An isoleucine in a largely hydrophobic loop marked the site on the target, a DUF2993 domain-containing protein from Corynebacterium.

The target sequence, possibly a single domain of that protein: MPPQLASTPLALPEIPGLDFEPPAPVEGMGLPSGTTYTVQSDSTALTGNVKLSYVTIDTAQGPRAAIRVDADRVVLDNLRVRFPSSFEGTPDQWQRSGPGVTTTLTGNFHIFVQSMKVTPQIAGIALPVPIELNAEMVGEELAQKLKQVGAGTPDALSENLVMLDGTMETYYISSDIFMGDFLTISE

The starting design, a 67-residue minibinder: QNDPYRFKDDNGKTFELPDPEPRQAIVDIAIDLLKEYKDDEEIREKLLEVFKRILPKEEFEEILKNI

Co-folded model of the target and the binder:
Amino acid sequence: MPPQLASTPLALPEIPGLDFEPPAPVEGMGLPSGTTYTVQSDSTALTGNVKLSYVTIDTAQGPRAAIRVDADRVVLDNLRVRFPSSFEGTPDQWQRSGPGVTTTLTGNFHIFVQSMKVTPQIAGIALPVPIELNAEMVGEELAQKLKQVGAGTPDALSENLVMLDGTMETYYISSDIFMGDFLTISE
Amino acid sequence: QNDPYRFKDDNGKTFELPDPEPRQAIVDIAIDLLKEYKDDEEIREKLLEVFKRILPKEEFEEILKNI
Repeated sequence: MPPQLASTPLALPEIPGLDFEPPAPVEGMGLPSGTTYTVQSDSTALTGNVKLSYVTIDTAQGPRAAIRVDADRVVLDNLRVRFPSSFEGTPDQWQRSGPGVTTTLTGNFHIFVQSMKVTPQIAGIALPVPIELNAEMVGEELAQKLKQVGAGTPDALSENLVMLDGTMETYYISSDIFMGDFLTISE
Repeated sequence: QNDPYRFKDDNGKTFELPDPEPRQAIVDIAIDLLKEYKDDEEIREKLLEVFKRILPKEEFEEILKNI
């Protein structure tokens, strides 16, 4: 029997300036809980075959729409991850790499997010405003936001995408190799 | 063909603009953002400064005509 499919592309409306095939399912993807955790960074640099997609994923809480980002390699500066507490009255826990400390994910990087707020660089220059989008946006609004983040950027820009001050409400992250300095647990 | 613009990012790294096809995508994004911020002159000025730096004159003028 084939492995469990962890994601299925959603039918996308035609997006002006964006022409892409639905992505292949991520092989071996586990079943996300359906609850998000927060991923933040001072910068996120994606390199190689960068692709943004709109998909449905299976979770333990049912199907969810998600924005999927794929790349060959991702480098995050000052990575911060917050896991929501499962106990009432207990604070969320953060894992942090620290300012100037990089985390590198190499090979078949995939991230599935409910929402993201990022300041992209266009041609190496930071926009003066963040772009915000979430997987519950529909139609032209989602298409426009995906285009603004880089989904409508032709192949030459898809080789290199840098986003500053990112905050992502995340269902799932995977890569072949995770290389990073130690993460400190804090509140 | 081989007339890329060279510029430096905020970290001093030098970039070259891609071939002309990718520049149309950037023009489209610029127009969308400038329309989104039509009522915020400070942000519009900053956006125009960014796109003036990264686009050729003809493509920057296209932005101006469409906002």

All structures and changes in binding described here were computed predictions, and none was measured experimentally.

At the start, the binder's second helix lay along the target stretch from Ile122 to Val129, which includes that isoleucine, Ile125. Its first helix reached the target helix bearing Gln144, Lys145, Lys147 and Gln148, while its strands met target Ala123 and Gly124. Each candidate was compared with the working design, the best one up to that point.

Tyr37Lys, in the binder's first helix, was predicted to be harmful. The tyrosine had rested against target Val129, and a charged lysine was probably a poor substitute beside that nonpolar side chain. The candidate could not be placed reliably on the target, and Tyr37 stayed.

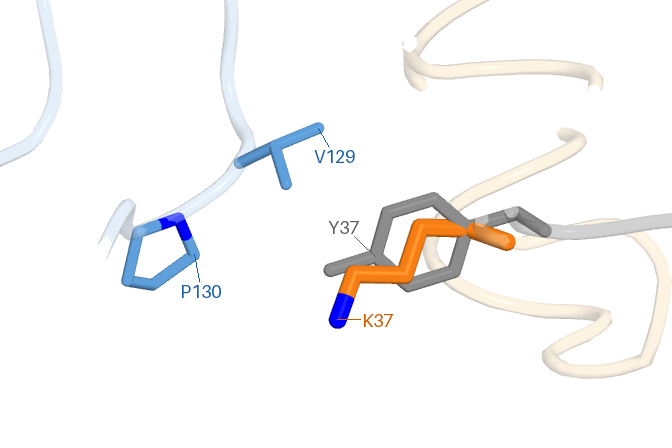
Tyr37Lys, with the old side chain in gray, the new one in orange, and target Val129 and Pro130 in blue. The close-ups each come from a single predicted structure, whose polar contacts are dashed; the text counts only contacts that most of the models share.

In the second helix, Lys46Thr was predicted to be very harmful and was dropped. Lys46 had lain against target Pro128, and no dependable binding arrangement emerged without it. Lysine's long hydrocarbon stem can cover a proline ring, which the short, branched threonine may have failed to reach.

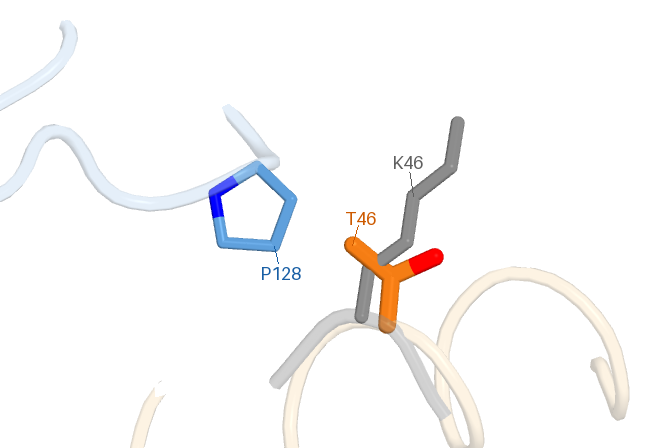
Lys46Thr beside target Pro128.

Val50Asn, a turn further along, also came out as very harmful in the prediction. Valine had made a hydrophobic contact with target Ile125, where a polar amide would presumably shed water without finding a hydrogen-bond partner. The candidate's placement was too uncertain to confirm this, and the valine was retained.

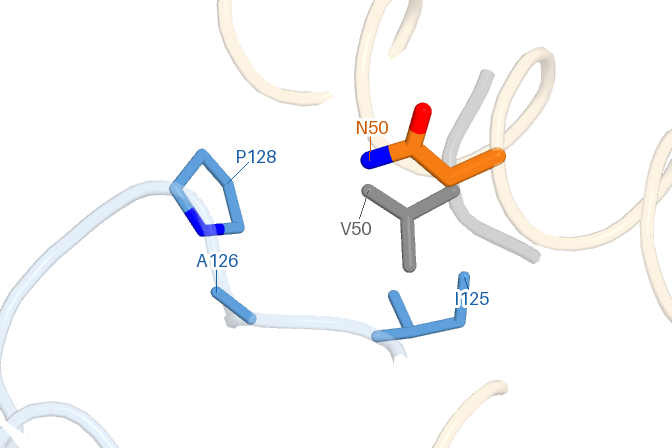
Val50Asn with target Ile125, Ala126 and Pro128.

The prediction for Leu47Glu, in the same helix, was that it would be harmful. Glutamate still met target Pro128, but the binder shifted. Binder Phe51 lost target Ile122, and binder Asp32 traded its salt bridge with target Lys147 for a hydrogen bond to Gln148. A charge against the nonpolar loop probably unsettled the fit, so leucine remained.

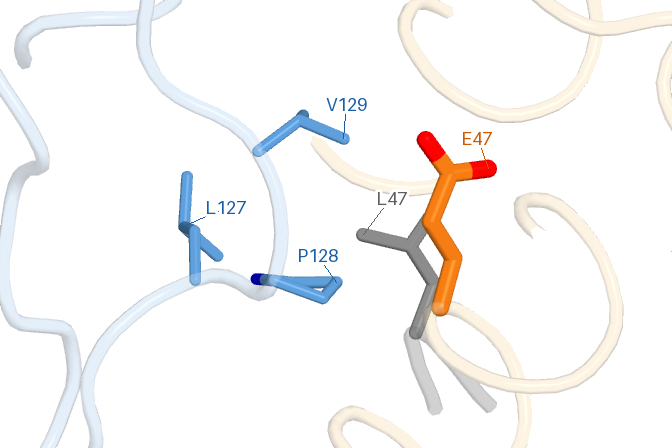
Leu47Glu next to target Leu127, Pro128 and Val129.

Ala25Ser, in the first helix, was predicted to be very harmful and was discarded. Alanine had only grazed target Gly152 and Thr153, and the serine version had no trustworthy placement. Such light contact did not explain so large a loss, although serine's weaker preference for helices may have contributed.

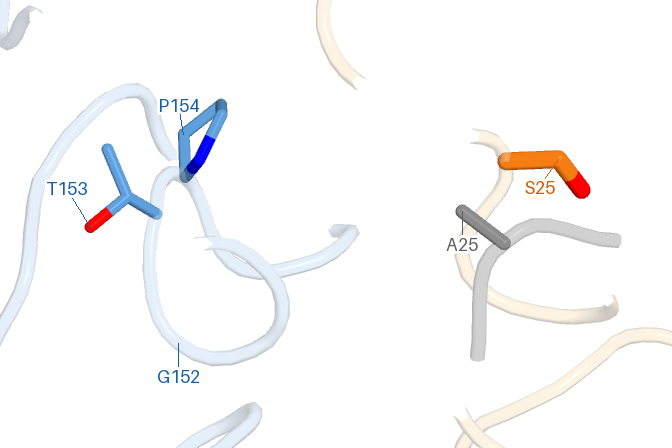
Ala25Ser near target Gly152, Thr153 and Pro154.

Further along that helix, Asp32Ser was predicted to be helpful and entered the working design. Aspartate had leaned on target Gln144 and formed a salt bridge with Lys147, whereas serine hydrogen-bonded to Gln144 and Gln148. The binder shifted, parting its Phe7 from target Ala123 and its Ile29 from target Lys147. A small hydroxyl apparently suited the glutamines well enough to outweigh those losses.

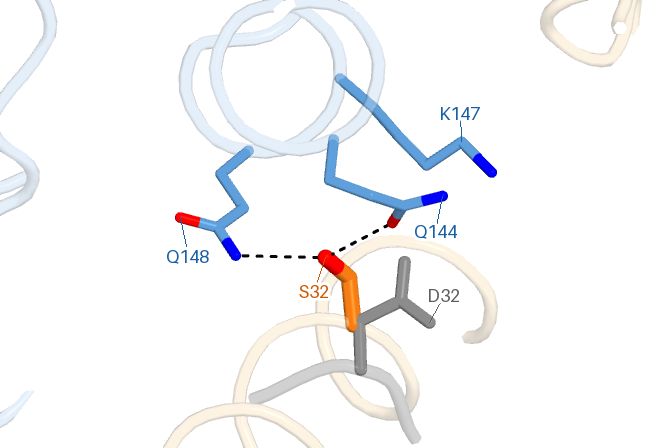
Asp32Ser with target Gln144, Lys147 and Gln148.

Ile43Met, in the second helix, was predicted to be harmless, with no clear gain. Isoleucine had touched target Val129, and methionine reached Pro128 as well in a shifted complex. Either hydrophobic side chain seemed adequate, and the working design kept Ile43.

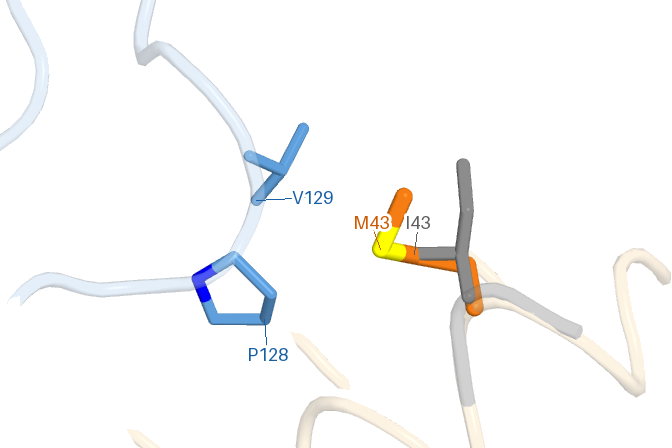
Ile43Met beside target Pro128 and Val129.

Ile54Leu, later in the second helix, was computed to be helpful and was carried forward. Leucine met target Ile122 and Ile125, as isoleucine had. The binder settled differently, however, bringing its Phe7 and Phe15 against target Ala123 and its Asp9 against Gly124. Moving the side chain's branch point may have let the strands approach the loop.

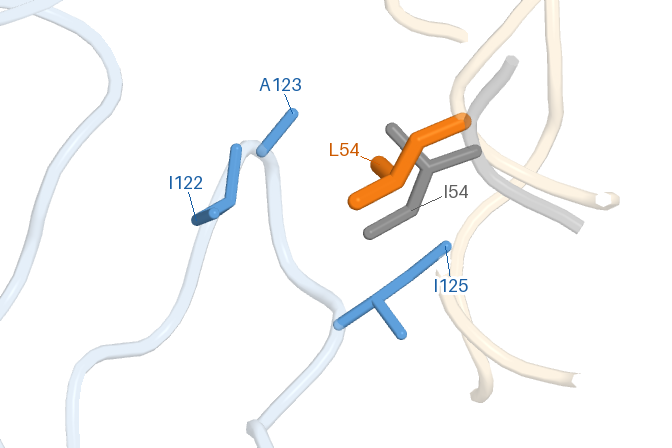
Ile54Leu with target Ile122, Ala123 and Ile125.

Ile26Val and Leu54Arg, one in each helix, were together predicted to be very harmful. Binder Ile26 had contacted target Ile122 and Leu157, and binder Leu54 had contacted Ile122 and Ile125. The mutated binder found no convincing position. Shortening one side chain and charging the other could each have disrupted this hydrophobic cluster, but their effects could not be separated. Neither was kept.

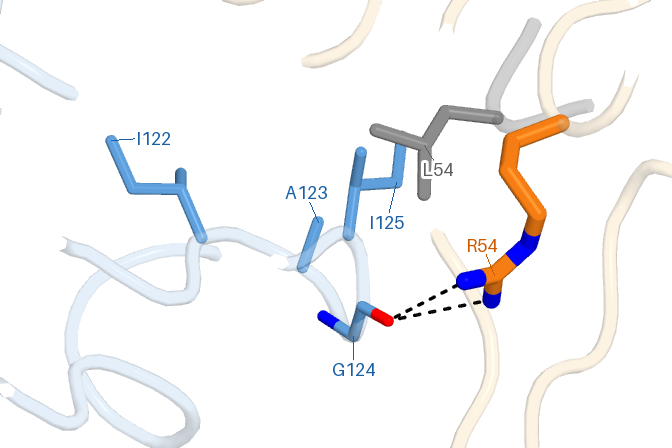
Leu54Arg with target Ile122, Ala123, Gly124 and Ile125.

On the first strand, Asp9Lys was predicted to be harmless but no improvement, and it was not adopted. Aspartate had sat against target Gly124, while lysine made no lasting contact. Binder Phe7 also lost target Ala123, and binder Phe15 lost Gly124. The contacts did not explain why these losses cost so little.

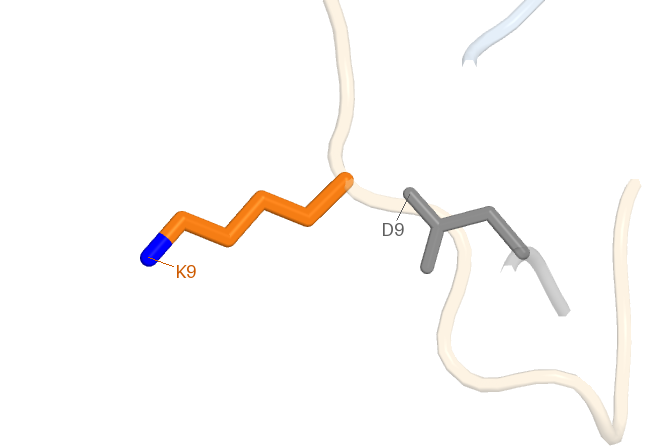
Asp9Lys, with the old binder overlaid on the new pose and no target residue close enough to draw.

Glu41Lys, in the second helix, was likewise predicted to be harmless, leaving things about level. Neither side chain engaged the target consistently, which probably explained why reversing the charge mattered little. Glu41 stayed.

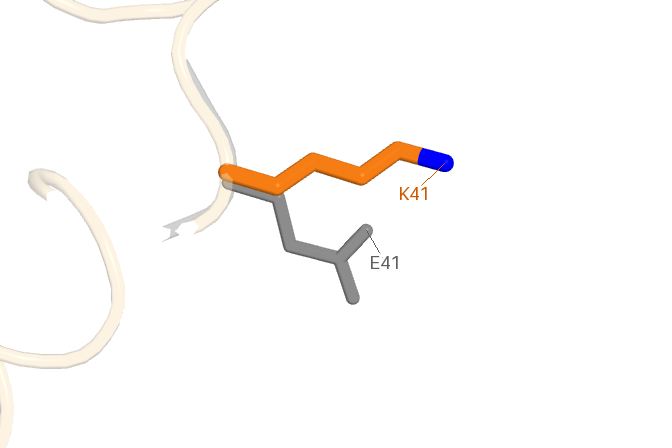
Glu41Lys, with no target residue near enough to show.

Phe15Val in the second strand and Ala30Gly in the first helix were jointly predicted to be helpful, and both joined the working design. Phenylalanine had covered target Ala123 and Gly124, whereas valine only brushed Ala123. Position 30 had no persistent target contact before or after. Binder Asp10 now formed a backbone-to-backbone hydrogen bond with target Gly124, lay against Ile125 and hydrogen-bonded to the backbone of Ala126. Removing the ring may have made room for this, though neither mutation was tested alone.

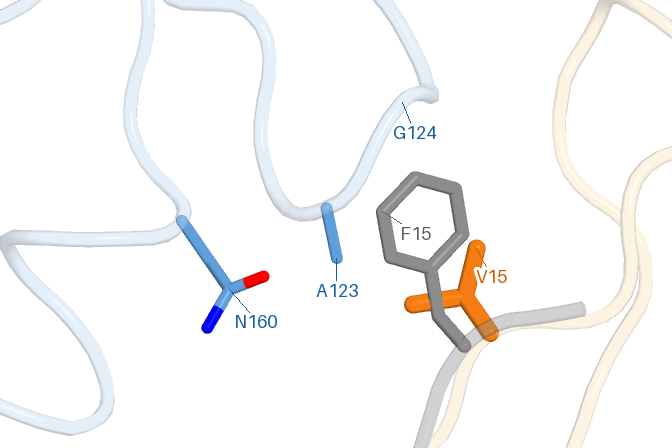
Phe15Val near target Ala123, Gly124 and Asn160.

Pro22Thr, early in the first helix, was predicted to be helpful and was kept. Threonine preserved proline's contacts with target Ala156 and Leu157. Elsewhere, binder Ala25 gained target Pro154, binder Ile29 gained Ile122, and binder Val50 gained Pro128. Replacing the rigid proline perhaps allowed the helices to seat more closely.

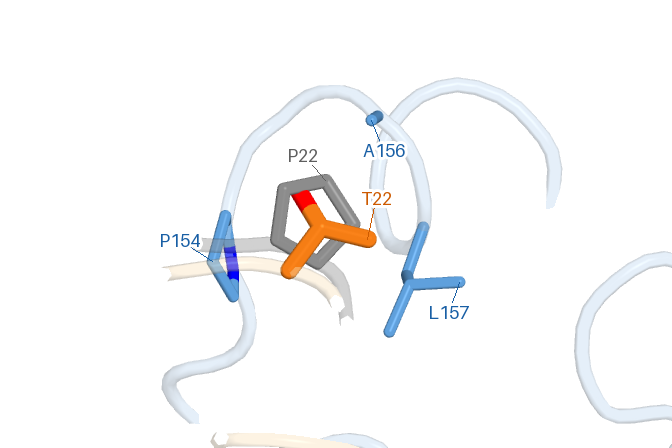
Pro22Thr with target Pro154, Ala156 and Leu157.

Asp9Glu, on the first strand, was predicted to be very harmful and was rejected. Glutamate gave up the contact with target Gly124, binder Phe7 left target Ala123 and Ile125, and binder Asp10 lost its backbone hydrogen bond to Gly124. Lysine had been tolerated here before that bond appeared, so the damage may have come from disturbing the newer arrangement more than from losing Asp9's own contact.

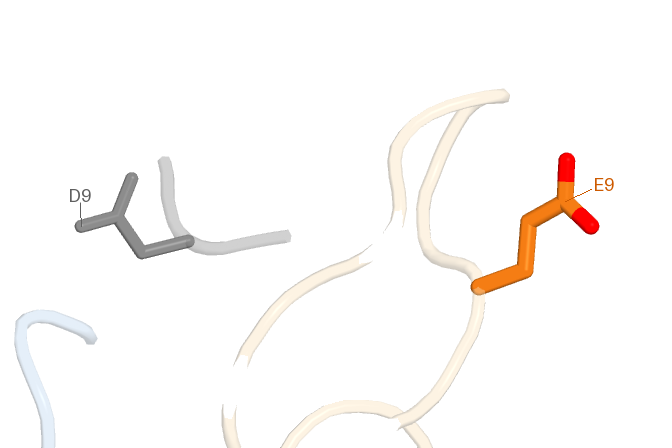
Asp9Glu, with the old binder superimposed on the new pose and no target residue within drawing range.

On the same strand, Phe7His was modelled as harmful. Phenylalanine had pressed against target Ala123 and Ile125, while histidine kept Ile125 and hydrogen-bonded to the backbone of Ala123. Binder Val15 gained target Ala123, and binder Ile29 moved from target Lys147 to Gln148, but binder Pro18 and Ala25 lost target Ala156 and Pro154, respectively. The new hydrogen bond apparently did not repay the lost packing, and Phe7 stayed.

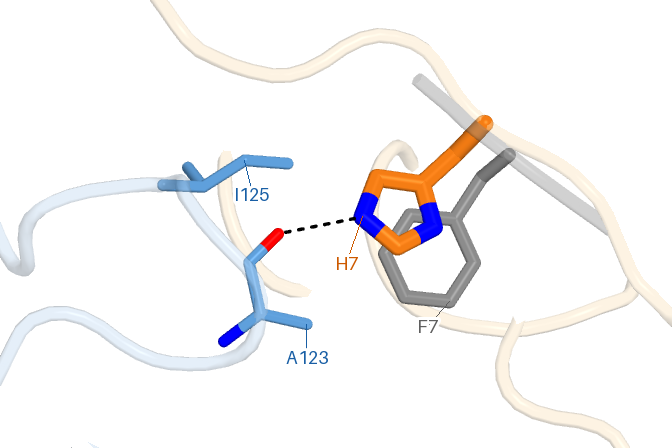
Phe7His beside target Ala123 and Ile125.

Arg53Met, in the second helix, was predicted to be harmful and was set aside. Both side chains touched target Ile125. Although binder Ile29 gained target Gln148, binder Phe7 lost Ala123, and target Gly124 lost both its contact with binder Asp9 and its backbone bond to Asp10. Arginine may have helped hold that acidic binder segment in place.

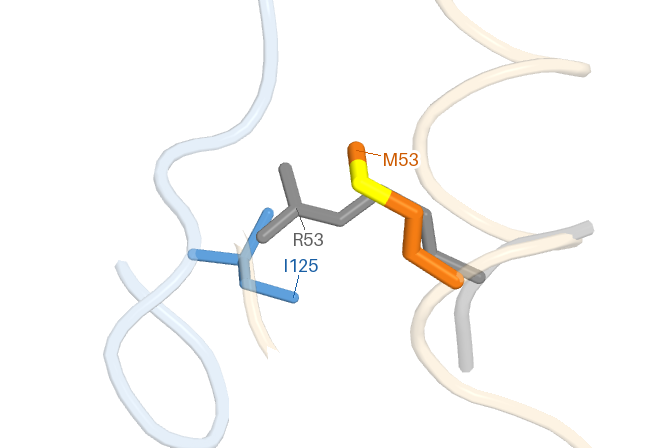
Arg53Met next to target Ile125.

The best design overall carried Phe15Val, Pro22Thr, Ala30Gly, Asp32Ser and Ile54Leu. Its interface was modelled with confidence, and its predicted binding was far better than that of the start.

Its sequence: QNDPYRFKDDNGKTVELPDPETRQAIVDIGISLLKEYKDDEEIREKLLEVFKRLLPKEEFEEILKNI

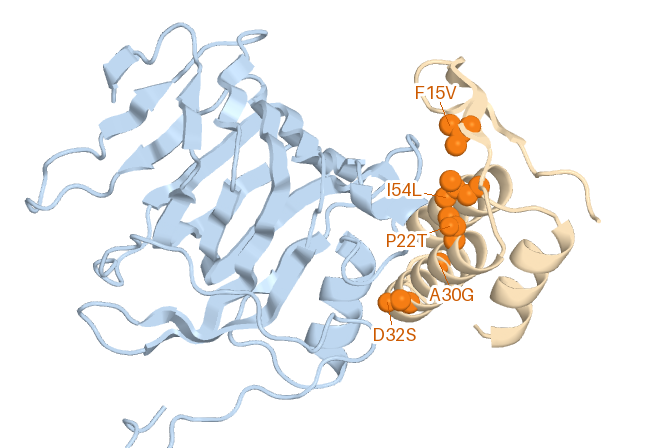
The final complex, with the target in pale blue, the binder in pale orange, and side chains that differ from the start as orange spheres.

Taken together, the predictions favored a binder that covered the target's Ile122 to Val129 stretch with hydrophobic or aromatic side chains: Phe7, Ile26, Ile29, Leu33, Tyr37, Leu47, Val50, Phe51 and Leu54, with isoleucine or methionine at 43. They also favored the long side chains of binder Lys46 over target Pro128 and binder Arg53 over Ile125, and binder Thr22 and Ala25 near target Pro154 to Leu157.

Polar groups were favored where they had partners. Binder Ser32 met the target's glutamines, binder Glu36 paired with target Lys145, and binder Asp10 bonded to the loop's backbone, an arrangement that appeared with Val15 and Gly30 together and seemed to depend on Asp9. The predictions argued against charged or more polar replacements at binder positions 7, 25, 37, 47 and 50, against threonine at 46, against Val26 combined with Arg54, and against mutations that pulled binder Asp10 away from target Gly124.